A binder at this site has to cover exposed hydrophobic side chains on helices while also satisfying the backbone and charges of a neighbouring arginine-rich strand. The target is an SCP2 sterol-binding domain-containing protein from a Thermoleophilaceae bacterium, and the binder is a nanobody. Every structure and outcome here is computed rather than measured.

Target: MKPLVGRVVRFVSRRIAAADRERLERALRGPLRRRAVLWTLFGAMPRFIRRRALERENIVVEWRITGRPDGRDDVRQLVIGDGAAAVLEGEPHEADLILTLSGVDFLLVATGNAMGPALFVSGALELEGDPWLAMRLPRIFGAPGPPRERRPTA

Starting nanobody: QVQLQESGGGLVQAGGSLRLSCTYSGQTFFIIAMGWFRQAPGKERETVATIWWRNGKTQYADAVKGRFTISRDNAKDTVYLEMNSLKPEDTAVYYCASLVIESDGEGVINWGQGTQVTVSS

Numbering is sequential and follows no antibody scheme. Each mutant is made from the running best, initially the starting nanobody.

The first mutant, D104S with I109W in CDR3, ranks far lower and is dropped. S104 loses the salt bridge to target R148. W109 keeps the backbone hydrogen bonds to target R148 and R150, still touches W132 and M135, and adds E149. Either the lost charge or the added bulk could be responsible.

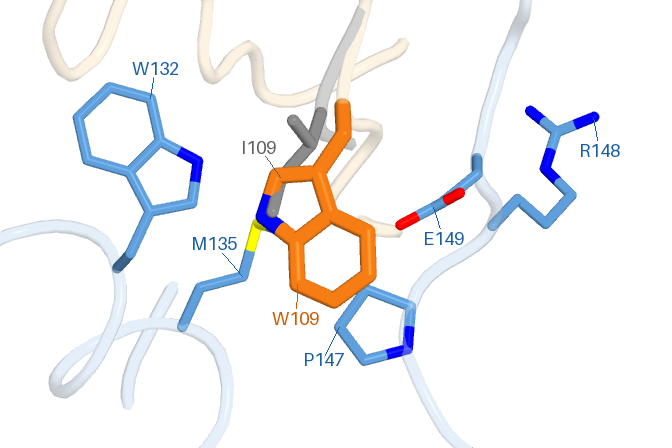
I109W beside target W132, M135 and E149, with the old side chain gray, the new one orange and target residues blue. Only one of the repeated predictions is pictured each time, with dashes for its possible hydrogen bonds; the text follows the consensus of the predictions, so the two can differ.

K57M with G107A is predicted to be neutral and is not kept. CDR2 position 57 has no lasting contact as lysine or methionine. In CDR3, A107 rests on target M135, which glycine only grazes, without evident benefit.

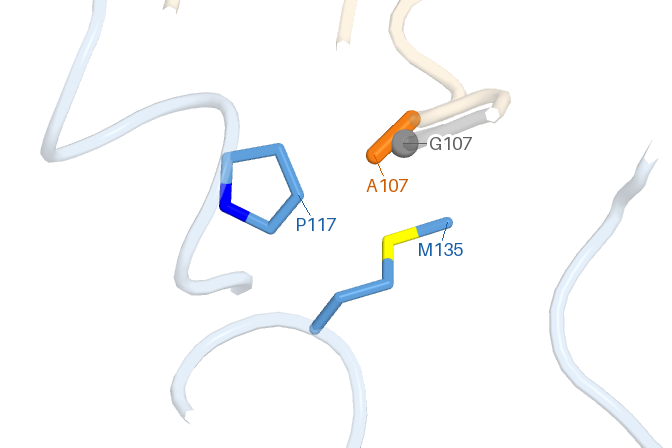
G107A with target P117 and M135.

I101Q in CDR3 is predicted to bind worse, so isoleucine stays. Glutamine still meets target P117 and V121 and also reaches A118, but these nonpolar side chains probably offer its amide little compensation for leaving water.

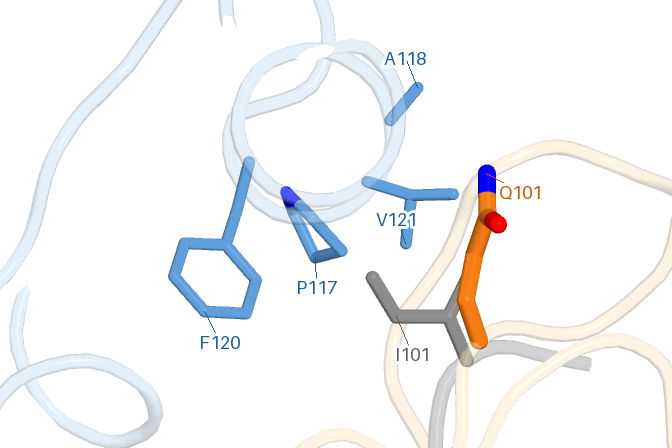
I101Q with target P117, A118, F120 and V121.

W52Y in CDR2 is predicted to be tolerated, leaving the running best unchanged. Tyrosine gives up target E128 but preserves the packing against L127, G129 and P131 and the hydrogen bond to the G129 backbone. Either aromatic hydrogen-bond donor seems to suit this spot.

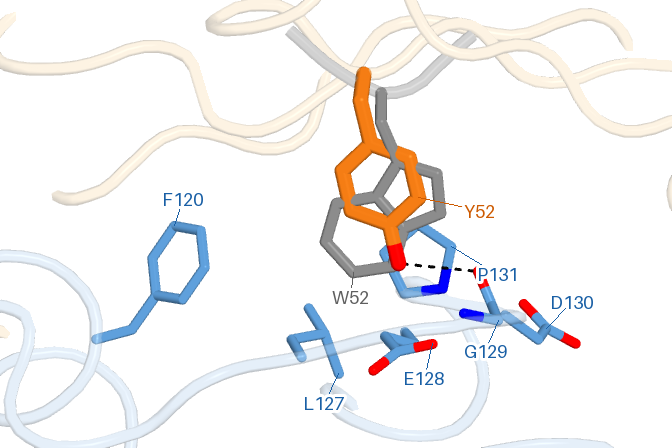
W52Y with target F120 and L127 through P131.

G35A with N110A comes out behind in the prediction and is discarded. A35 in CDR1 presses on target W132, while CDR3 position 110 only brushes target R150 in either form. Binder T50 loses its packing and hydrogen bond with W132, and binder I109 leaves target M135. The new methyl may crowd the tryptophan, though neither mutation is tested alone.

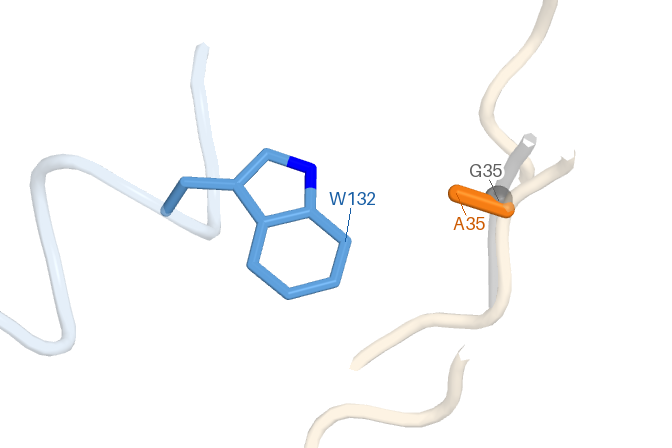
G35A with target W132.

L99I in CDR3 ranks higher and becomes the running best. Both isomers touch target P131, W132 and M135, so the contacts do not explain the gain. Branching nearer the backbone may fit this hydrophobic patch better.

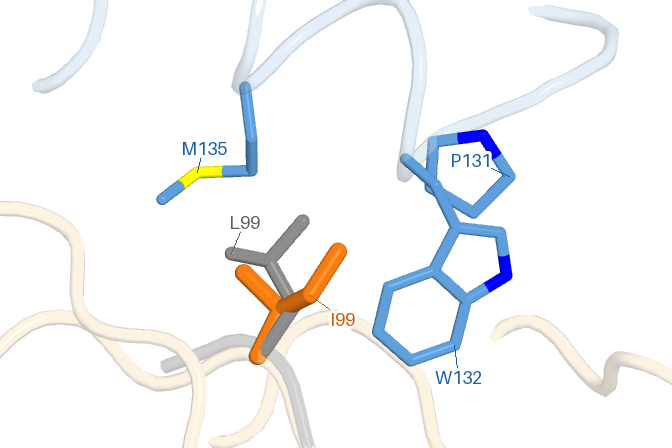
L99I with target P131, W132 and M135.

W52Y, now on the I99 background, is again predicted to be neutral and is not adopted. The ring exchanges packing against target F120 for G129, retaining L127, P131 and the hydrogen bond to the G129 backbone.

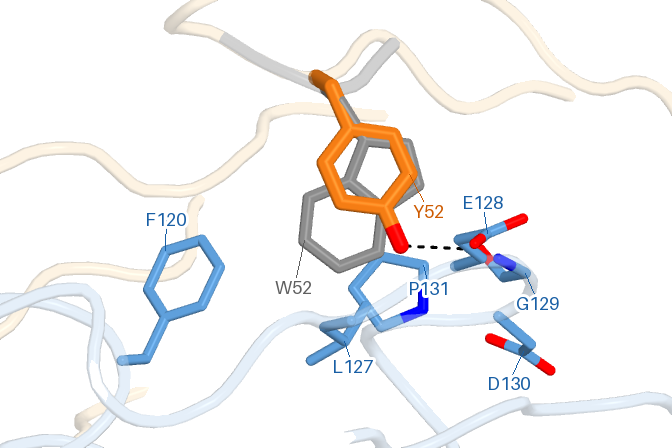
W52Y with target F120, L127, G129 and P131.

A97M with I109Y is predicted to be severely damaging and is rejected. In the running best, both CDR3 residues lie against target W132. The mutant yields no reliable binding geometry, so its contacts cannot be interpreted, but two enlarged side chains plausibly overfill the space around that tryptophan.

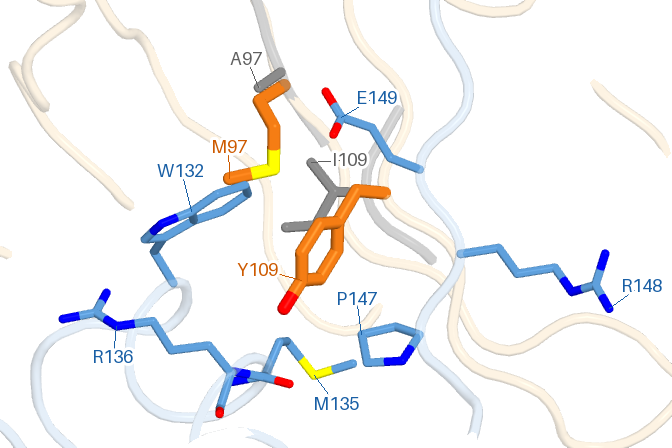
I109Y and A97M with target W132, M135, R136 and P147 through E149.

Q59M with I109V ranks lower and is set aside. In CDR2, methionine touches target G129 and D130 but cannot replace glutamine's hydrogen bond to the G129 backbone. The shorter V109 retains its backbone pairing yet no longer reaches target W132 or M135. Either loss could matter.

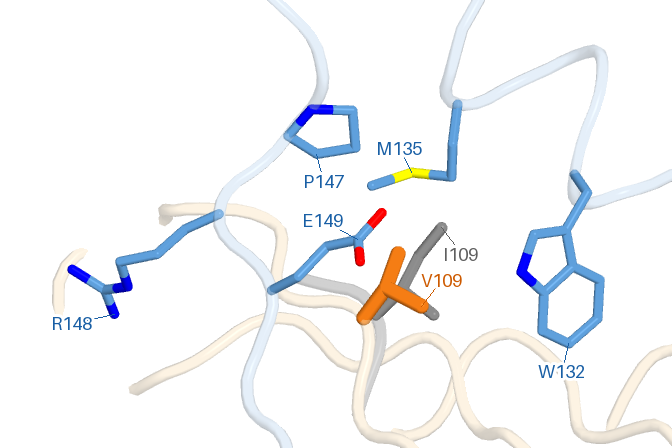
I109V with target W132, M135 and R148.

I101W with E106Q falls far behind in the prediction and is dropped. W101 keeps target P117, leaves V121 and spreads over G116, F120, L125 and L127, while Q106 stays against target R148. Elsewhere, binder A97 loses target W132 and binder W111 loses target R151. The large indole may displace the nanobody, although removing a negative charge near arginine could also contribute.

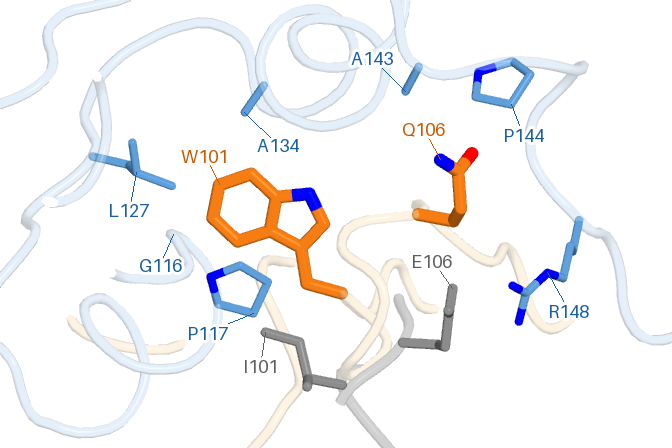
I101W and E106Q with target P117, L127 and R148, the old binder laid onto the new pose.

T50P with D104T is predicted to be deleterious and is not kept. P50 in CDR2 still covers target P131 and W132 but lacks threonine's hydrogen bond to W132, and T104 forfeits the salt bridge to target R148. Binder Q59 also loses its hydrogen bond to target G129, so several polar losses may share the cost.

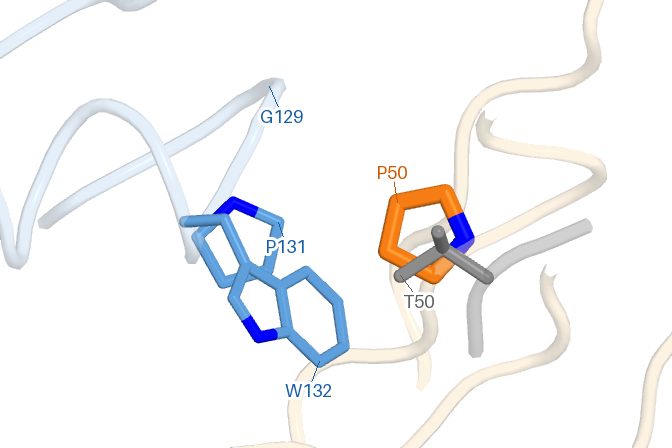
T50P with target G129, P131 and W132.

F30M with Q59Y is predicted to bind worse, and the running best stands. M30 in CDR1 keeps the contact with target V121. Y59, like methionine earlier, lies against target G129 and D130 without the backbone hydrogen bond. This suggests that the glutamine amide is useful, though neither replacement is tested alone.

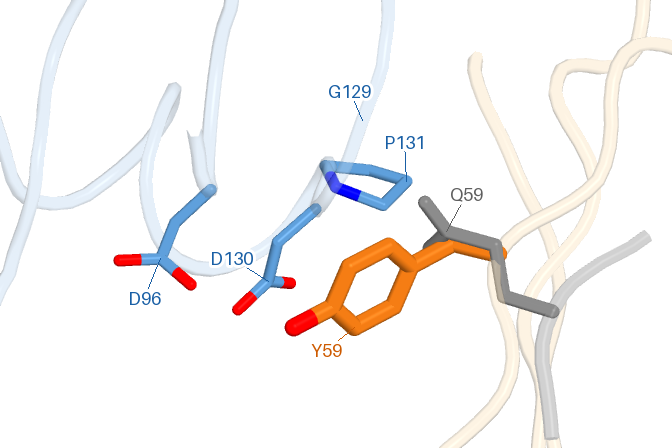
Q59Y with target D96, G129, D130 and P131.

G107L ranks about level and is not adopted. Glycine makes little contact, whereas leucine meets target M135 and P147 and pairs with the R148 backbone. However, binder D104 loses its salt bridge to R148 and binder I109 loses M135, so gains and losses may cancel.

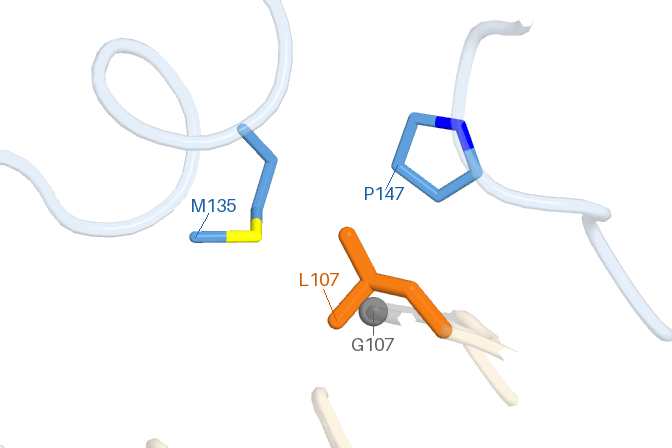
G107L with target M135 and P147.

I32V with G105Y is predicted to be advantageous and becomes the running best. V32 in CDR1 keeps the contact with target F120. In CDR3, where glycine only skims target P117, Y105 covers M115, P117, A118 and V121. Binder F29 and F30 also gain target V121 and F120, respectively. Burial of this nonpolar surface is a likely explanation, but the two mutations cannot be credited separately.

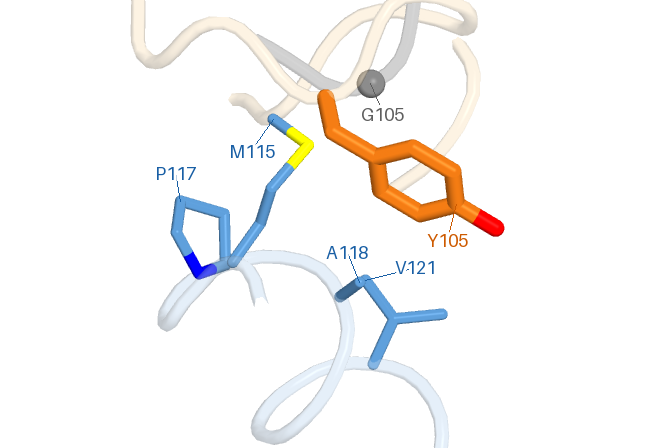
G105Y with target M115, P117, A118 and V121.

W52Y with G107L comes out ahead in the prediction and is carried forward. Y52 sheds target F120 and E128 but holds its hydrogen bond to G129. L107 again meets target M135, P147 and the R148 backbone, and now also reaches P117. Binder I101 gains target F120, while binder I109 trades target W132 for P147. Each mutation is neutral alone on earlier backgrounds, so the benefit may depend on their pairing or on V32 and Y105.

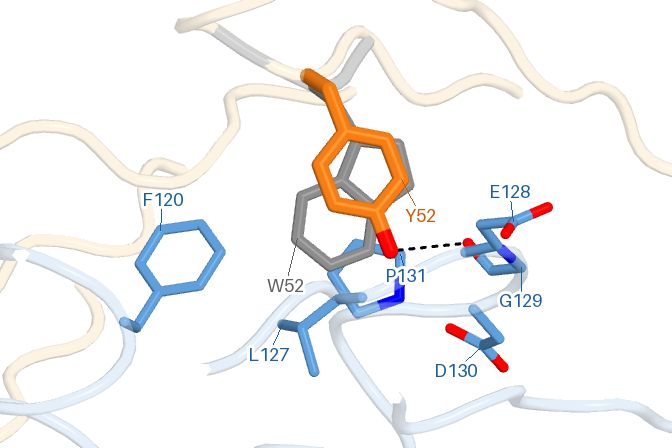
W52Y with target F120, L127, E128, G129 and P131.

The overall best carries I32V, W52Y, L99I, G105Y and G107L. It ranks far higher than the start, and its interface is confidently predicted.

Final nanobody: QVQLQESGGGLVQAGGSLRLSCTYSGQTFFIVAMGWFRQAPGKERETVATIYWRNGKTQYADAVKGRFTISRDNAKDTVYLEMNSLKPEDTAVYYCASIVIESDYELVINWGQGTQVTVSS

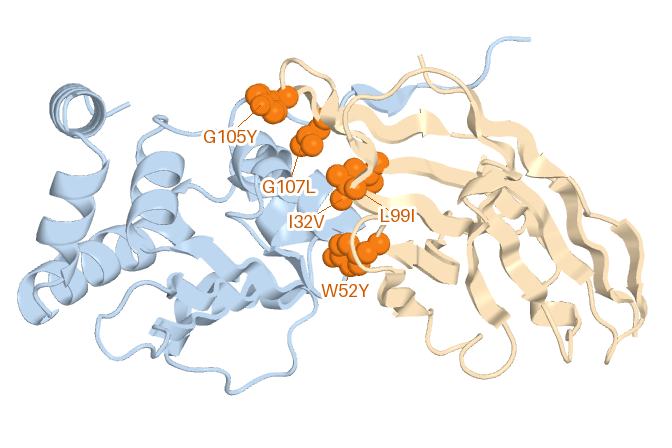
The final complex, with the target pale blue, the binder pale orange and side chains that differ from the start as orange spheres.

The predictions favor a binder that covers the target's helices with closely fitted nonpolar side chains. Binder F37, a small A97 and a branched I99 surround target W132, with L107 and I109 on nearby target M135. Binder F29, F30, V32, I101 and Y105 cover the target patch from M115 to V121, and tyrosine or tryptophan at binder position 52 serves the loop around target G129.

The favored polar contacts are hydrogen bonds from binder T50 to target W132 and from binder Y52 and Q59 to the target G129 backbone. Binder positions 107, 109 and 111 pair with the backbone of target R148 and R150, while acidic CDR3 residues, finally E106 and E102, meet those arginines' charges. The predictions argue against glutamine at binder position 101. Less certainly, because these mutations come in pairs, they also discourage extra bulk at 35, 97, 101 or 109, a shorter side chain at 109, and removal of the polar groups at 50, 59 or 104.